# A minibinder against an ASCH domain-containing protein

The starting design is a 93-residue minibinder that lays its β-strands against helices and loops of a bacterial ASCH domain-containing protein. All structures and binding effects here are computed, not measured.

Target sequence: MVFLHGSYDPHPAGRRLTPQPDRAEAWEGLEFVRVLERYRPAWGIPHAEAVFLCEDPDHLDPCGAPLDHVVEVSPEGAFTRHDQNWISRICCLLDDHTPDHPEIARAAEAYWAGHPHPDGPVWEIRCRSALVTRARPDLSLNDLEMNF

Starting binder: MEYRLILHSMRRNPEEIETEEGRIVPAYPYYAELVDEEGRRRIAGVVKLILDPEELAKGRARYRILQPSSEEDAEIIREILTRRLREKYGSRA

Structure prediction before any mutation:
Amino acid sequence: MVFLHGSYDPHPAGRRLTPQPDRAEAWEGLEFVRVLERYRPAWGIPHAEAVFLCEDPDHLDPCGAPLDHVVEVSPEGAFTRHDQNWISRICCLLDDHTPDHPEIARAAEAYWAGHPHPDGPVWEIRCRSALVTRARPDLSLNDLEMNF
Amino acid sequence: MEYRLILHSMRRNPEEIETEEGRIVPAYPYYAELVDEEGRRRIAGVVKLILDPEELAKGRARYRILQPSSEEDAEIIREILTRRLREKYGSRA
Repeated sequence: MVFLHGSYDPHPAGRRLTPQPDRAEAWEGLEFVRVLERYRPAWGIPHAEAVFLCEDPDHLDPCGAPLDHVVEVSPEGAFTRHDQNWISRICCLLDDHTPDHPEIARAAEAYWAGHPHPDGPVWEIRCRSALVTRARPDLSLNDLEMNF
Repeated sequence: MEYRLILHSMRRNPEEIETEEGRIVPAYPYYAELVDEEGRRRIAGVVKLILDPEELAKGRARYRILQPSSEEDAEIIREILTRRLREKYGSRA
């Protein structure tokens, strides 16, 4: 089983990846992060305490992972899978509703429960740390400008 | 300070939404990332592009900034996105 992690920085094999506080701080400004934390079960890994992985290289960009340096990793300890499409739904619902709206609550609960979204899945993996096993420069991409 | 904007598509398939004009059109949510002059990158918001074919034929592309990290980031994203969409679609008018 192979897991992937996208990073702004290169990482050699053997490096242990742990949560990066400055990266987590950037995301904390986004309301969906606060919504997910509001509905997080006790066993769920908080955004600020997570290293984010994917199993499919096509899922890295949709999950917001940088593609500058992609590495294969092995998660250490427990990890959980969540469908990123529930985050997309939460973001769209927040356009028209306050965070306590029942449909937002249902989407956040589905995210934490690991339920696949009908349009998915796009699997986002949370773990508390991971070991880099090898670089994957074949999966790295330069900056993605607007392509629409 | 000058910024570049990178959009990361959040969905493989677009969301369908109804416009004020009653048309059903695709909407594409993105994580919006800003890159400063030193090459430092950070997530600065979530945006939704609304690619209505009737409006695009007139050289108009619509968007909404759903979750800016700050009011300052919202303004930066708006300036860049408006300019880039005008460059991409505005000559069709």

At the centre, binder Y31, I43 and V46 cover a patch that includes target W27, F32 and C91. Salt bridges surround it: binder R41 pairs with target D68, binder R11 with target D119, and binder K48 and R64 with target D95. The target's last residue, F148, rests among binder L7, L49, L81 and L85.

Each mutant is made from the baseline, the best design so far, and compared with it. Edited positions always belong to the binder.

## The rim of the sheet

The mutant with R to K at position 41 and L to Y at position 66 shows greatly reduced predicted binding. In the baseline, R41 lies against target Y8 and pairs with D68, while binder L66 touches target C91 and D95. The mutant cannot be placed reliably. Lysine's shorter reach or tyrosine's bulk could be responsible, and neither edit is kept.

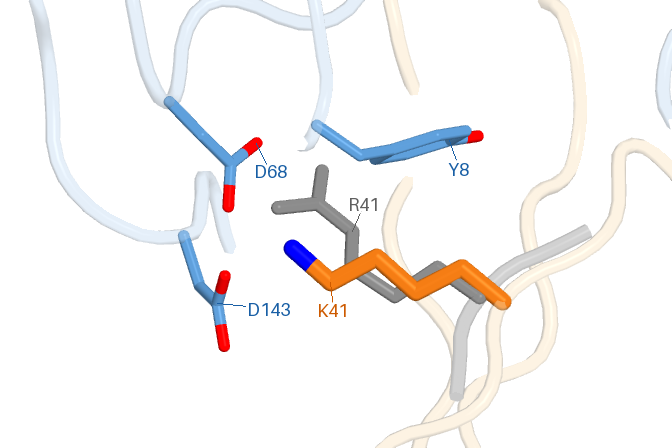
R to K at position 41, overlaid on the earlier pose near target Y8, D68 and D143, with the old side chain gray, the new one orange and target residues blue. Throughout, dashed lines are the polar contacts of just the one model drawn; the discussion ignores those that don't recur across predictions.

With I to V at position 65, Q to A at position 67 and S to I at position 69, the binder likely ranks far below the baseline. Binder I65 has no stable contact and S69 only grazes the target, but Q67 hydrogen-bonds to the backbone of target E31 and F32. Alanine's side chain cannot do this, making it a suspect, though no dependable structure emerges to check.

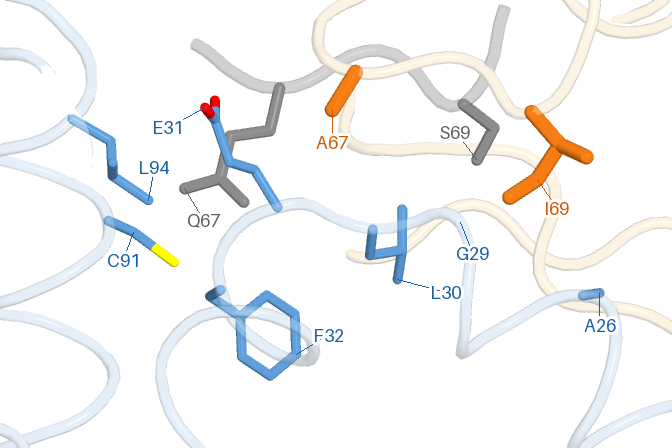
Q to A at position 67 and S to I at position 69, near target A26, G29, L30, E31 and F32.

## The target helix around S88 and its neighbouring loops

If S to P at position 9 and P to M at position 29 are tested together, they should come out ahead of the baseline. Position 9 skims target D61 and P62 either way. Binder M29 reaches target C91 as well as C92, although binder Y31 loses some packing. A longer nonpolar chain may cover the helix better, and proline may stiffen position 9. Both edits carry forward.

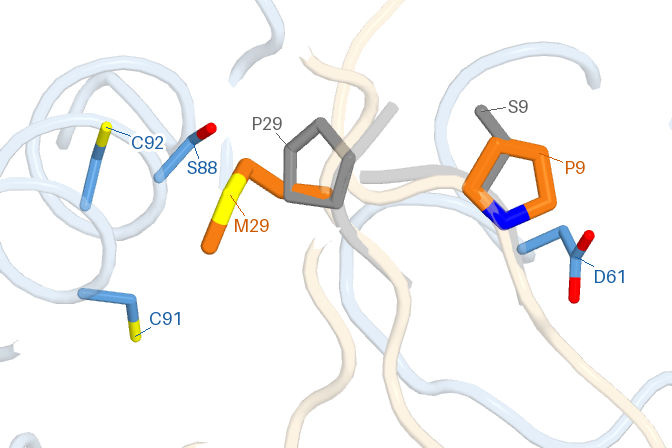
P to M at position 29 and S to P at position 9, with target D61, S88, C91 and C92.

R to G at position 11 leaves a much stronger predicted binder. The arginine's contacts with target S88 and D119, salt bridge included, give way to a backbone-to-backbone hydrogen bond with target P62. Binder M10 now reaches target C91, and binder R12 engages target N85 and V122. Glycine's small size and flexibility probably let the whole loop settle closer. This becomes the baseline.

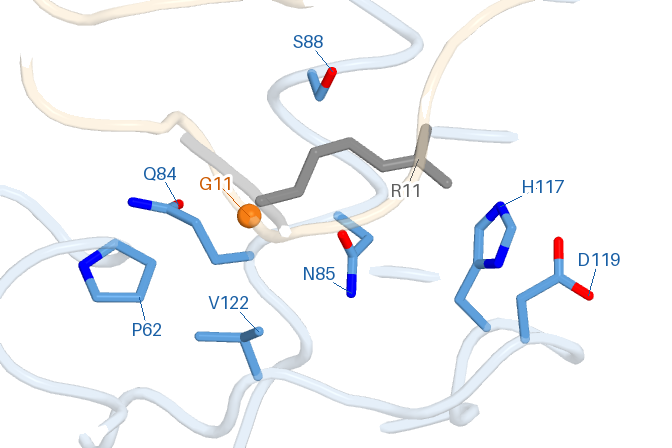
R to G at position 11, with target P62, N85, S88, D119 and V122.

Checked in silico, E to D at position 15 with Y to L at position 30 looks like a downgrade. Binder D15 keeps the salt bridge to target R89 and contact with C92, but loses packing on S88 and R89 and a hydrogen bond to the R89 backbone. Binder L30 still touches target F148, while binder N13 loses its hydrogen bond to target H117. Either edit could carry the cost, and the pair is dropped.

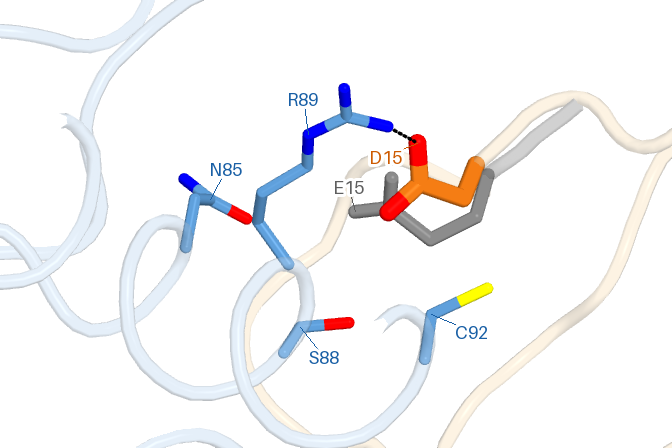
E to D at position 15, with target N85, S88, R89 and C92.

The mutant with N to Q at position 13, L to M at position 49 and K to V at position 88 shows essentially unchanged predicted binding. Binder Q13 still lies against target N85, H117 and D119, trading side-chain hydrogen bonds to the first two for one to the D119 backbone. Binder M49 stays on target F148, while V88 lets go of it, suggesting the lysine is dispensable in this combination. The baseline stays.

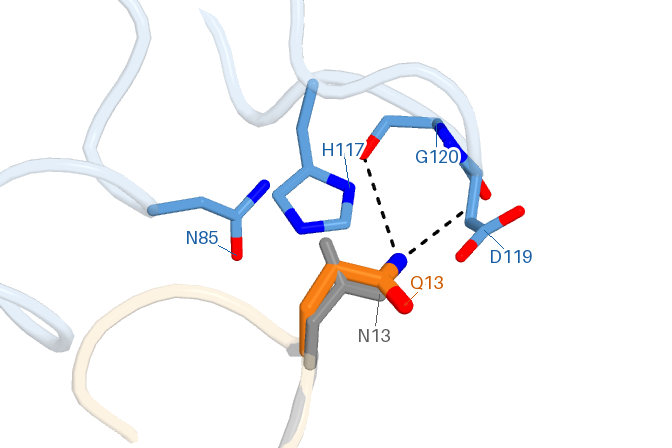
N to Q at position 13, with target N85, H117, D119 and G120.

## Across the face of the sheet

With E to V at position 33, R to N at position 41 and Q to I at position 67, the binder likely ranks far below the baseline. The original side chains supply, respectively, a hydrogen bond to target Y8, a salt bridge to target D68 and hydrogen bonds to the target backbone at E31 and F32. No trustworthy pose results. Losing these polar anchors is a plausible cause, but their shares cannot be separated.

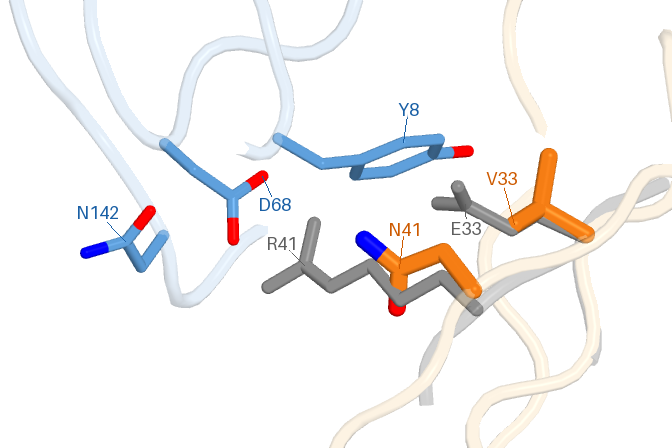
R to N at position 41 and E to V at position 33, overlaid on the earlier pose near target Y8, D68 and N142.

If M to R at position 29 is tested, it should come out far behind the baseline. Methionine covers target S88, C91 and C92, whereas with arginine the binder's placement becomes uncertain. This snug, uncharged patch probably cannot accommodate a bulky charge that needs water or a partner.

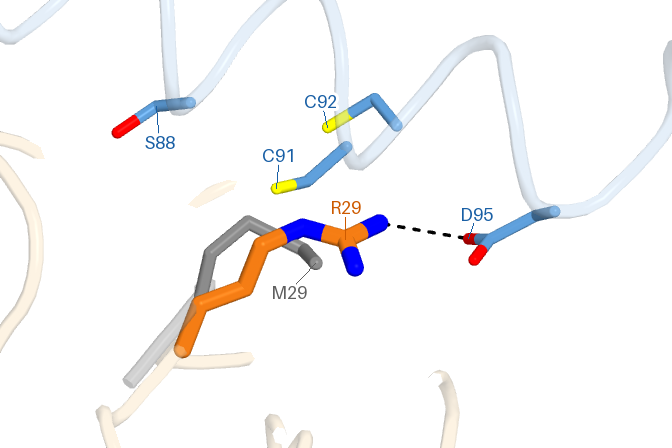
M to R at position 29, with target S88, C91, C92 and D95.

## The binder's first loop and adjoining strands

N to E at position 13 leaves a weaker predicted binder. The asparagine hydrogen-bonds to target N85, H117 and the G120 backbone, whereas glutamate only touches target D119. Binder G11 also loses its bond to target P62. Unlike asparagine and glutamine, a charged glutamate side chain donates no hydrogen bonds, and target D119 may repel it.

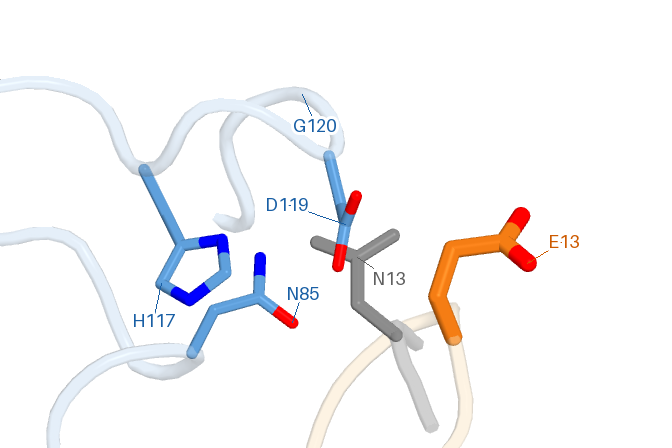
N to E at position 13, with target N85, H117, D119 and G120.

If the binder takes on G to L at position 11 and E to R at position 15, its engagement will likely be severely impaired. Binder L11 loses the bond to target P62, and position 15 leaves the target helix to pair with target D119. Binder R12 and N13 both lose backbone bonds to target N85. Leucine may wedge the loop away, though reversing the charge beside target R89 could also contribute.

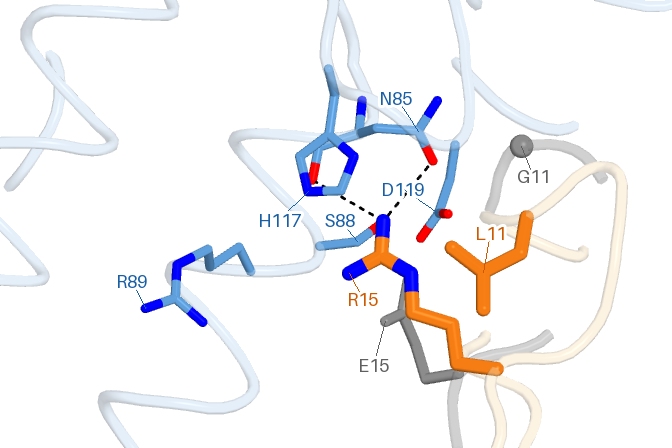
E to R at position 15 and G to L at position 11, with the old binder overlaid on the new pose near target N85, S88, R89, H117 and D119.

In silico, L to F at position 7 with G to D at position 11 looks like a large downgrade. Position 7 shifts from target F148 to M146, and binder D11 merely brushes target S88. The loop again loses its backbone bonds to target P62 and N85. Although phenylalanine may share the blame, arginine, leucine and aspartate all lack the P62 bond, suggesting that position 11 suits no side chain.

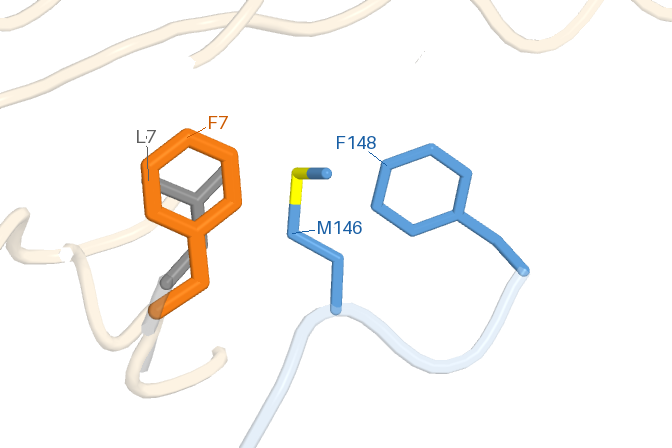
L to F at position 7, with target M146 and F148.

The mutant with N to E at position 13 and L to M at position 85 shows reduced predicted binding. Binder E13 again retains only its contact with target D119, while binder M85 touches target F148 as leucine does. Since glutamate alone gives a similar result, it probably explains this one.

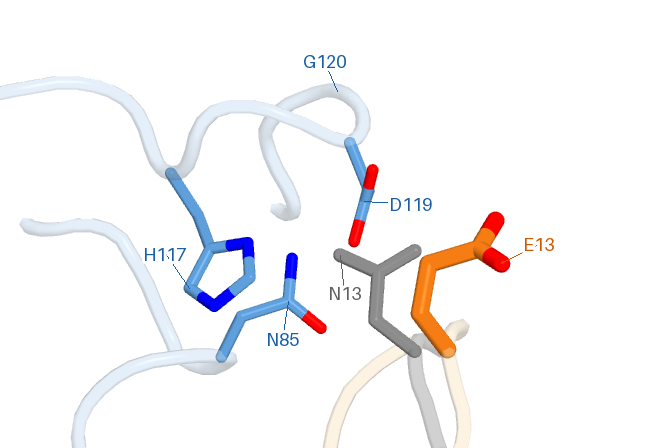
N to E at position 13, beside target N85, H117, D119 and G120.

## The target's tail and helical face

With H to K at position 8, E to D at position 15 and R to P at position 84, the binder likely ranks above the baseline. Position 8 exchanges a hydrogen bond to target D61 for packing on G64, a bond to the A65 backbone and a salt bridge with E145. Binder P84 gives up the arginine's contacts with target E145 and M146, while binder L5 gains backbone pairing with target F148.

The lysine may help align the target's tail along the binder's first strand, but no edit is isolated. Binder D15, still paired with target R89, has now appeared in both a loss and a gain, so its own effect is unclear. All three edits carry forward.

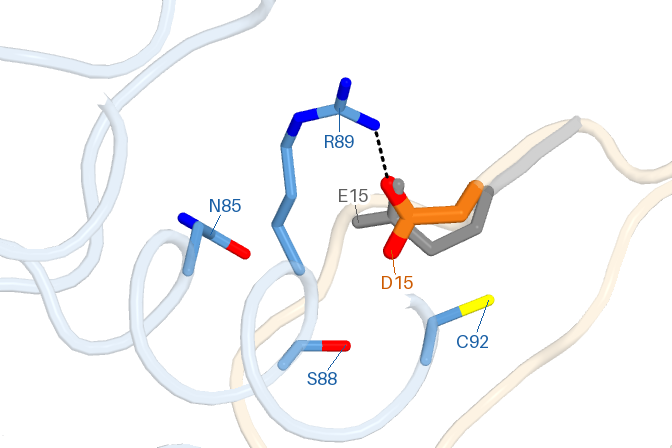
E to D at position 15, beside target N85, S88, R89 and C92.

If R to H at position 64 is tested, it should come out about level with the baseline. Packing and a salt bridge with target D95 become a hydrogen bond, which appears to be enough here. The edit is not kept.

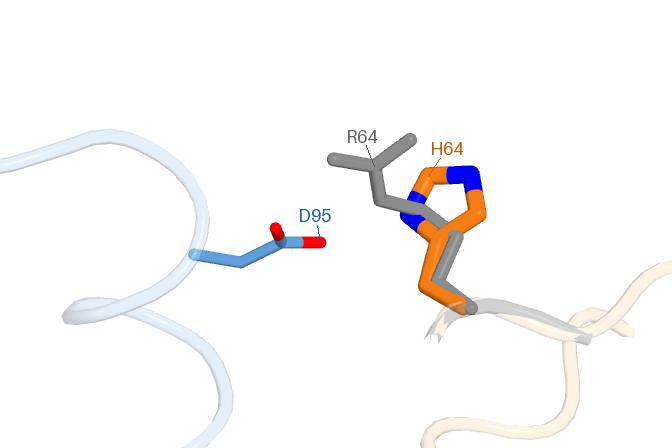
R to H at position 64, with target D95.

R to P at position 4 with M to S at position 10 leaves a much weaker predicted binder. Proline loses the arginine's hydrogen bond to target N147 and may distort the strand. Serine replaces methionine's packing on target I87, S88 and C91 with hydrogen bonds to Q84 and S88, which may not repay the lost nonpolar contact. Either edit could dominate.

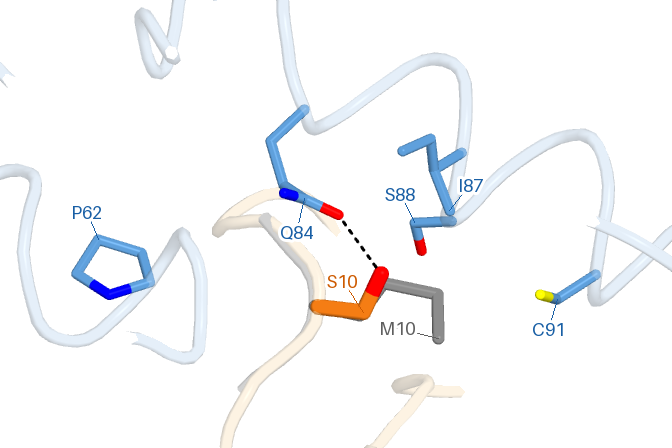
M to S at position 10, with target P62, Q84, I87, S88 and C91.

If the binder takes on V to I at position 46, its engagement will likely be preserved. Both branched side chains sit against target F32 and C91, so the extra carbon seems to fit without adding much. Valine stays.

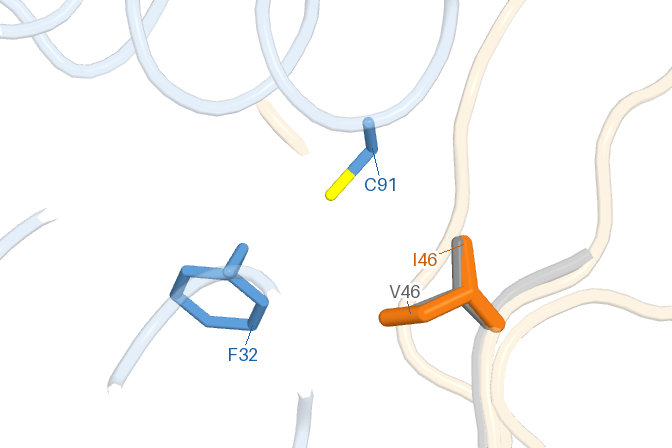
V to I at position 46, with target F32 and C91.

## The whole interface

The best design is predicted to bind far better than the start, with a confidently modelled interface. It carries H to K at position 8, S to P at position 9, R to G at position 11, E to D at position 15, P to M at position 29 and R to P at position 84.

Final binder: MEYRLILKPMGRNPDEIETEEGRIVPAYMYYAELVDEEGRRRIAGVVKLILDPEELAKGRARYRILQPSSEEDAEIIREILTRPLREKYGSRA

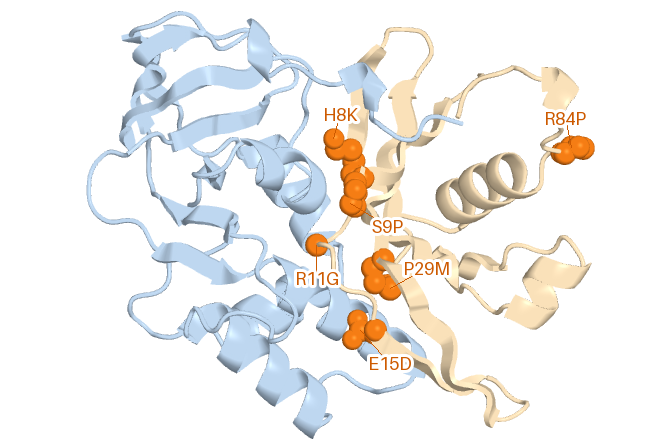
The final complex, with the target pale blue, the binder pale orange and side chains that differ from the start as orange spheres.

The predictions most clearly favor a binder loop lying close against target P62 and N85, with glycine at position 11 and a neutral amide at 13. They also favor nonpolar cover around target C91, supplied by methionines at binder positions 10 and 29 and valine or isoleucine at 46.

Around this core, the favored design has an acid at 15 for target R89, lysine at 8 for target E145, arginine or histidine at 64 for target D95, and leucines at 5 and 7 along the target's tail. It retains binder R41 and Q67, although the evidence for these comes only from combined edits.

The predictions argue against a side chain at binder position 11, glutamate at 13, arginine at 29, and removing several polar anchors from the rim at once.